Biochemist: The target is the DUF1476 domain-containing protein from Sinorhizobium: MELTEREKALEERYILDFERSLRVRERRDSLFAGWAARALDRADATAYADEIADAGRAEAGDDDVLRKVLRDFESAGIPATREQLQEKMRALLFVAAEQLDAESTEARR

The starting antibody Fv, numbered sequentially along each chain, is: VH: QVQLQQPGTELVKPGASVKLSCKASGYTFTSYNMHWVKQRPGQGLEWIGHILAYDGWTNYNEKFKRMATLTVDKSSSTAYMQLSSLTSEDSAVYYCARGLLSSGKLADYWGQGTSVTVSS VL: EIQMTQTTSSLSASLGDRVTISCRASQDSDFGPNWYQQKPDGTVKLLIYYTNKLASGVPSRFSGSGSGTDYSLTISNLEQEDIATYFCQQISNGIVTFGGGTKLEIK

Every structure and binding outcome here is computed rather than measured.

What do heavy-chain W57V and light-chain N93Y do?

Structural biologist: Heavy-chain Trp57, in CDR-H2, rests against target Trp35, Phe73, Ala80, Gln84 and Leu85; light-chain Asn93 grazes target Glu74, Ala80 and Thr81. Predicted binding is far weaker, with no reliable pose. Valine probably cannot cover that largely hydrophobic patch, though the tyrosine may contribute.

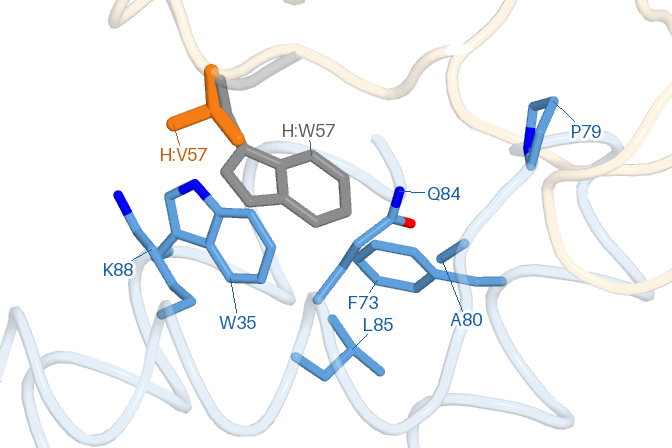
Heavy-chain W57V overlaid on the earlier pose near target Trp35 and Phe73, with old side chains gray, new ones orange and target residues blue. The close-ups each come from a single predicted structure, whose polar contacts are dashed; the text goes by what most predictions agree on, which may be fewer bonds.

Biochemist: And heavy-chain W57Q with G104S?

Structural biologist: Besides Trp57, this changes Gly104 in CDR-H3, which hydrogen-bonds backbone to backbone with target Ala76. The design ranks much lower, its placement uncertain. Glutamine lacks the broad aromatic face, and serine might crowd the backbone pairing.

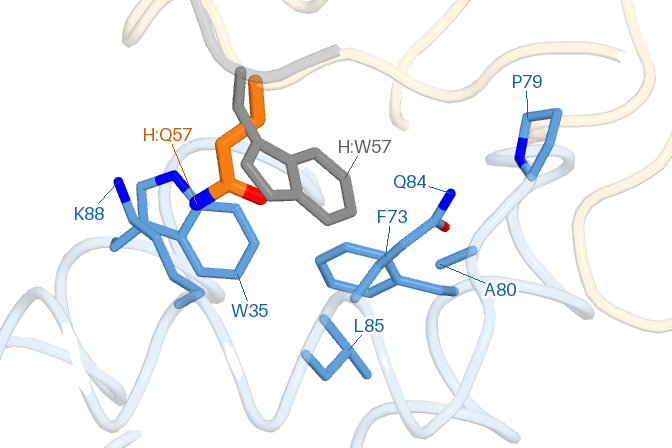
Heavy-chain W57Q overlaid on the earlier pose near target Trp35, Phe73 and Leu85.

Biochemist: What about heavy-chain Y54F and light-chain F31K?

Structural biologist: Heavy-chain Tyr54 leans on target Arg38, light-chain Phe31 on target Glu74 and Ser75. Predicted affinity increases, making this the working design. Phe54 contacts target Trp35, Arg38 and Ala39, while Lys31 only brushes Ser75. Heavy-chain Ser102 also gains packing and a hydrogen bond with target Leu40. Shedding the hydroxyl may let the ring settle closer, but neither mutation is isolated.

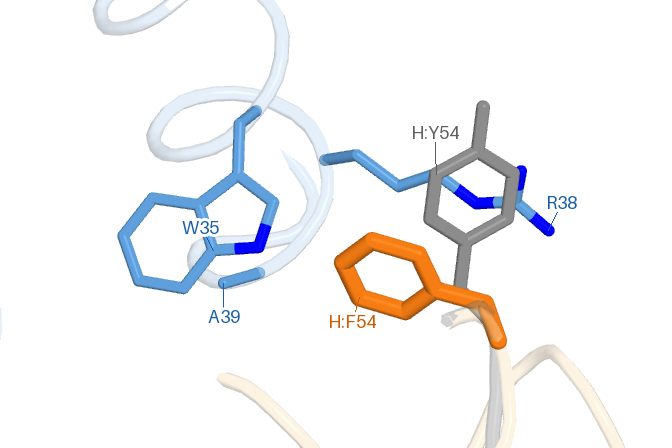
Heavy-chain Y54F beside target Trp35, Arg38 and Ala39.

Biochemist: Light-chain Y50S with V96W?

Structural biologist: Tyr50 hydrogen-bonds to the backbone of target Ser75, and Val96 touches target Pro79. The result is a large predicted loss, without a dependable pose. Serine is probably too short for that bond, and tryptophan may crowd the proline.

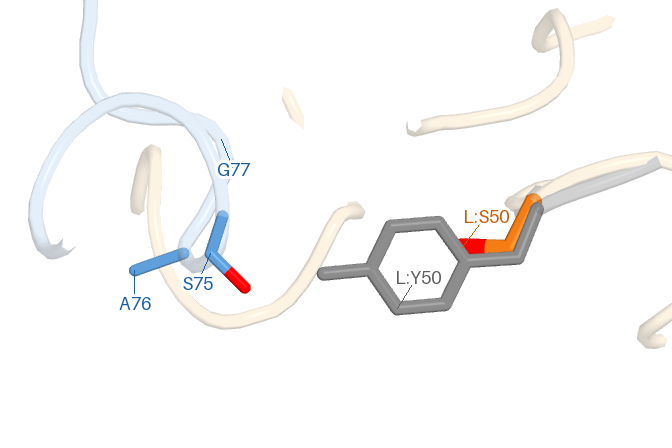
Light-chain Y50S overlaid on the earlier pose near target Ser75, Ala76 and Gly77.

Biochemist: How do heavy-chain F54N and S102L fare?

Structural biologist: Phe54 covers target Trp35, Arg38 and Ala39; Ser102 bonds to the backbone of target Leu40. The modelled interaction gets much weaker, and no convincing arrangement emerges. Losing the ring, the hydroxyl or both could explain it.

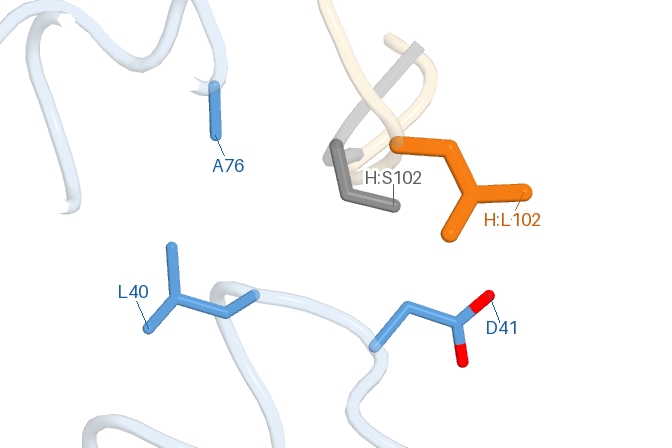
Heavy-chain S102L near target Leu40, Asp41 and Ala76.

Biochemist: Suppose we pair heavy-chain F54L and W57F?

Structural biologist: Both original rings touch target Trp35, and Trp57 extends to target Phe73 and Leu85. This ranks far lower, with no trustworthy pose. Both replacements are hydrophobic, so size and shape seem to matter too.

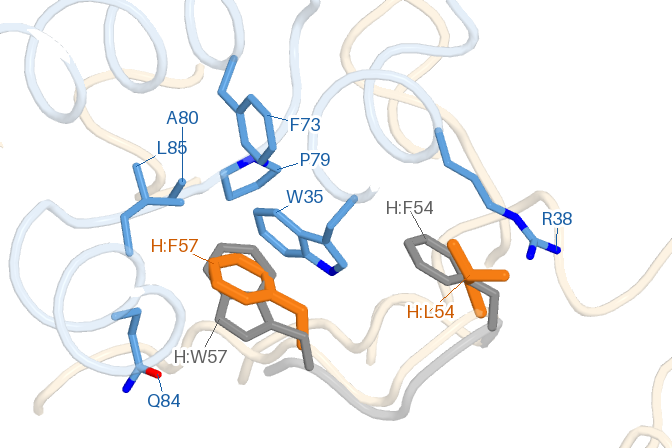
Heavy-chain W57F and F54L overlaid on the earlier pose near target Trp35, Arg38 and Phe73.

Biochemist: And heavy-chain F54G with W57L?

Structural biologist: These replace the same rings around target Trp35. Predicted affinity decreases sharply, leaving the binding mode unresolved. Glycine has no side chain and leucine is smaller than tryptophan, so much of the packing presumably disappears.

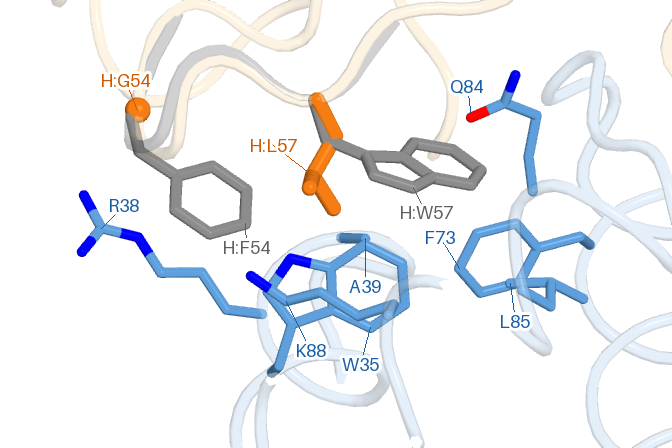
Heavy-chain W57L and F54G overlaid on the earlier pose near target Trp35, Arg38 and Phe73.

Biochemist: What happens with heavy-chain H50M and G104W?

Structural biologist: His50 lies against target Pro79 and hydrogen-bonds to its backbone; Gly104 pairs with target Ala76. Predicted binding is much weaker, and the pose is doubtful. Methionine cannot donate that bond, and position 104 may have no room for a side chain.

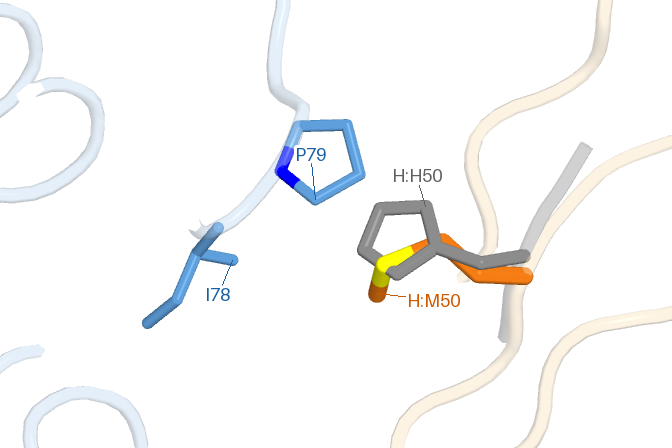
Heavy-chain H50M beside target Ile78 and Pro79.

Biochemist: How about heavy-chain L100R and L101T?

Structural biologist: In CDR-H3, Leu100 has no persistent target contact, while Leu101 touches target Ala39. The pair brings a predicted gain and joins the working design. Arg100 forms a salt bridge with target Asp41; Thr101 bonds to the backbone of target Ala39 and packs against Ile78. Heavy-chain Thr58 gains a backbone hydrogen bond to target Gln84, while Ser102 loses target Leu40. Polar partners appear to suit this edge, though either mutation could be responsible.

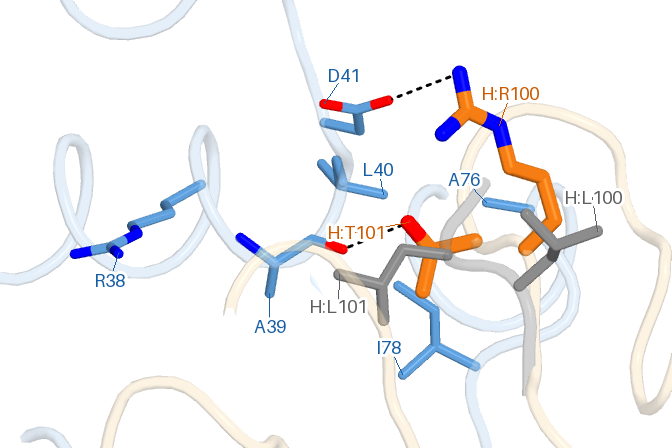
Heavy-chain L101T and L100R near target Ala39, Asp41 and Ile78.

Biochemist: Then heavy-chain F54L with T101I?

Structural biologist: Phe54 sits by target Trp35 and Arg38, and Thr101 meets target Ala39 and Ile78. A large predicted loss follows, with no settled pose. Isoleucine lacks threonine's hydroxyl, but earlier designs tolerate leucine there, so the missing ring seems the likelier cause.

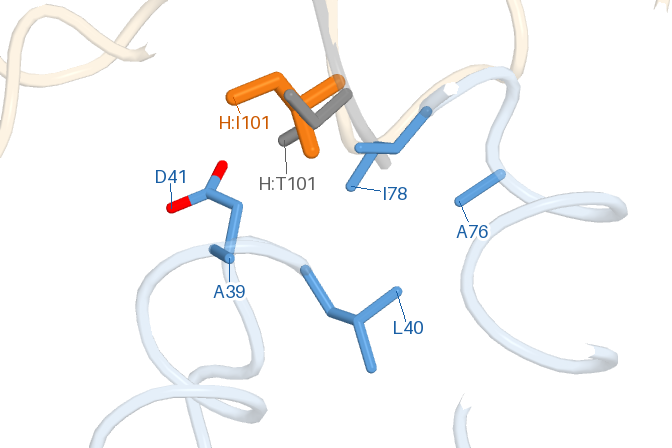
Heavy-chain T101I near target Ala39 and Ile78.

Biochemist: What of heavy-chain L52F and light-chain V96H?

Structural biologist: Heavy-chain Leu52 contacts target Trp35, and light-chain Val96 target Pro79. The design ranks much lower and cannot be placed reliably. Both spots may be too tight for rings, as the earlier V96W design also suggests.

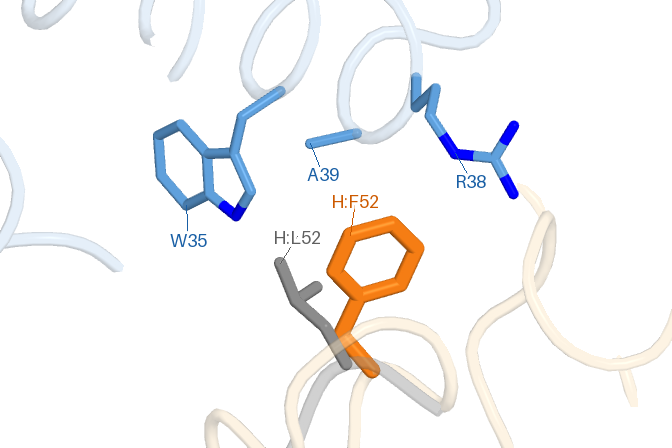
Heavy-chain L52F near target Trp35, Arg38 and Ala39.

Biochemist: And light-chain Y50K with G94W?

Structural biologist: Tyr50 bonds to the backbone of target Ser75, and Gly94 pairs backbones with target Ala80. The modelled interaction gets far weaker. Lys50 makes no lasting contact, while Trp94 lies against target Pro79 and Ala80. CDR-H3 gains contacts with target Asp41 and Ala76, but heavy-chain Gly104 loses its bond to Ala76 and Leu106 leaves Pro79. The new packing apparently cannot replace the lost backbone bonds.

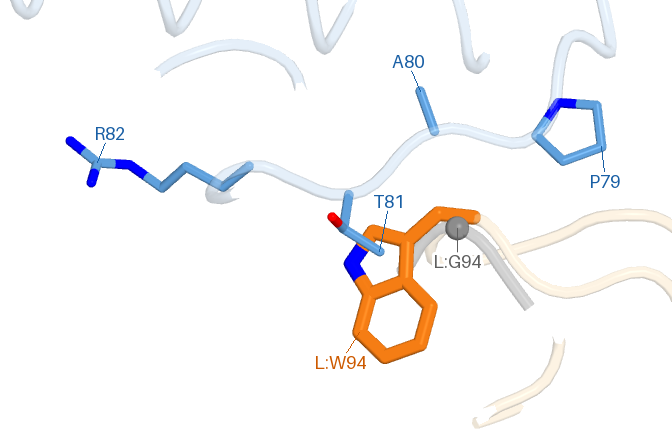
Light-chain G94W beside target Pro79, Ala80 and Thr81.

Biochemist: What do heavy-chain D55S and light-chain I91P do?

Structural biologist: Heavy-chain Asp55 hydrogen-bonds to target Trp35 and forms a salt bridge with target Lys88; light-chain Ile91 contacts target Gly77 and Pro79. Predicted affinity decreases greatly, with no credible pose. Serine gives up the charge, and proline may distort CDR-L3.

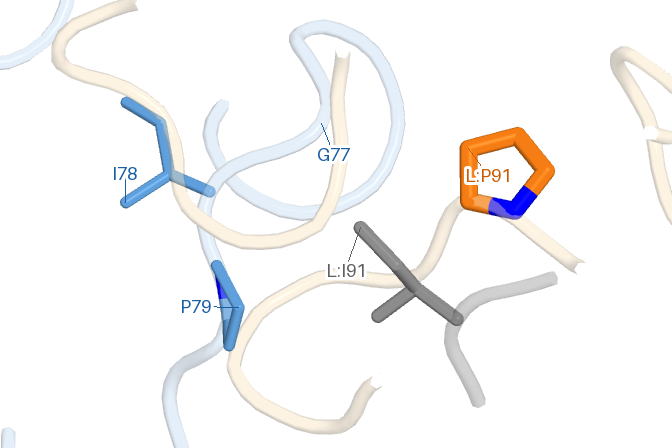
Light-chain I91P overlaid on the earlier pose near target Gly77, Ile78 and Pro79.

Biochemist: How about heavy-chain N59V and L106I?

Structural biologist: Asn59 touches and hydrogen-bonds to target Gln84, while Leu106 rests on target Pro79. Predicted binding is stronger, so the working design takes both. Val59 packs against target Pro79 and Gln84, and Ile106 against Gly77. Heavy-chain Trp57 adds a bond to the backbone of target Gln84, though light-chain Val96 loses Pro79. These branched, nonpolar side chains may fit the target loop better; their separate effects are unknown.

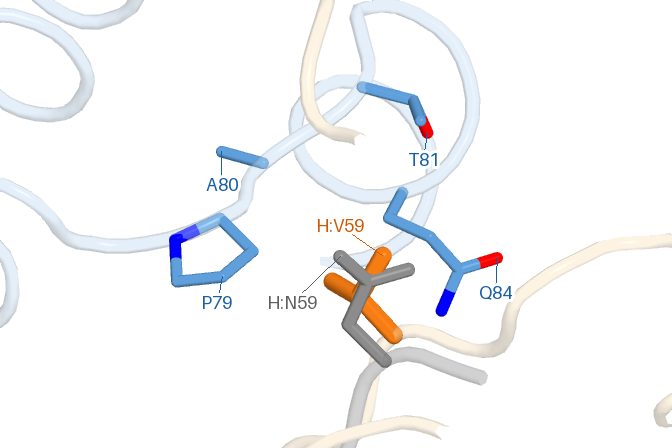
Heavy-chain N59V beside target Pro79 and Gln84.

Biochemist: And heavy-chain S103G with light-chain K31Y?

Structural biologist: Heavy-chain Ser103 skims target Ala76, and light-chain Lys31 target Ser75. Predicted binding is about unchanged, so the working design stays. Gly103 makes no regular contact, and Tyr31 packs against target Gly77. Hydrogen bonds to the backbone of target Ala39, Ser75 and Ala76 disappear; the contacts do not explain why that costs so little.

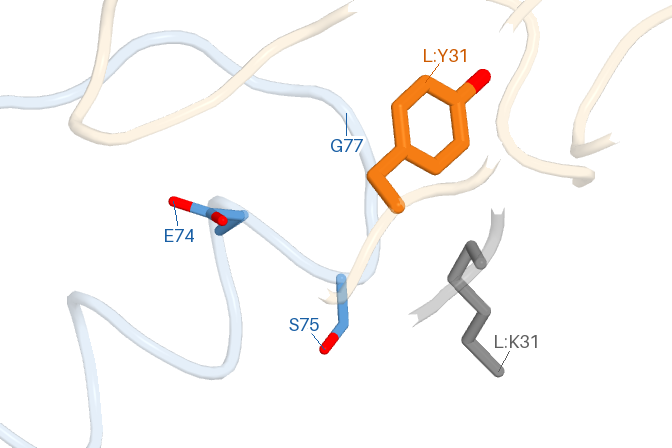
Light-chain K31Y near target Glu74, Ser75 and Gly77.

Biochemist: Which design comes out best overall?

Structural biologist: The one with heavy-chain Y54F, L100R, L101T, N59V and L106I, plus light-chain F31K. It ranks far higher than the start, with a confidently predicted interface: VH: QVQLQQPGTELVKPGASVKLSCKASGYTFTSYNMHWVKQRPGQGLEWIGHILAFDGWTVYNEKFKRMATLTVDKSSSTAYMQLSSLTSEDSAVYYCARGRTSSGKIADYWGQGTSVTVSS VL: EIQMTQTTSSLSASLGDRVTISCRASQDSDKGPNWYQQKPDGTVKLLIYYTNKLASGVPSRFSGSGSGTDYSLTISNLEQEDIATYFCQQISNGIVTFGGGTKLEIK

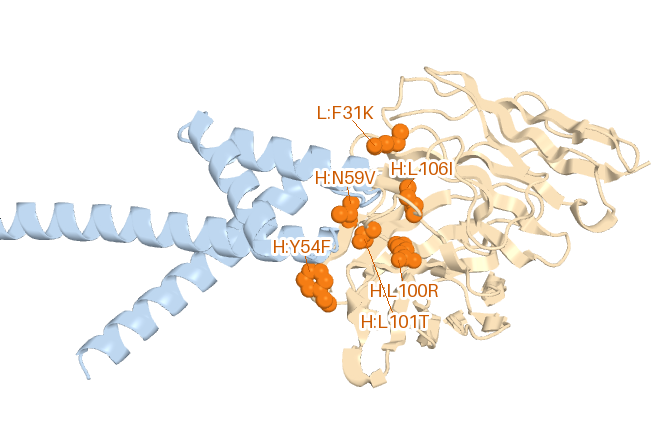
The final complex, with the target pale blue, the binder pale orange and changed side chains as orange spheres.

Biochemist: So what does this target want from a binder?

Structural biologist: The predictions favor aromatic cover around target Trp35: heavy-chain Phe54, and Trp57 reaching toward target Phe73 and Leu85. Beside them, compact heavy-chain Leu52 adds packing and acidic Asp55 pairs with target Lys88. Target Pro79 sits against heavy-chain His35, Trp47, His50 and Val59 and light-chain Ile91, with heavy-chain Ile106 at neighboring Gly77.

They also favor hydrogen-bond partners for exposed target backbone: heavy-chain His50 for Pro79, Thr101 for Ala39, Gly104 for Ala76, and light-chain Tyr50 for Ser75. Heavy-chain Arg100 may help, but its salt bridge is not among the final contacts.

They argue against smaller replacements for heavy-chain Phe54 or Trp57, removing the Asp55 charge or the light-chain Tyr50 ring, and adding bulk at heavy-chain 52 and 104 or light-chain 94 and 96. Because the mutations come in pairs, each single-position preference remains an inference.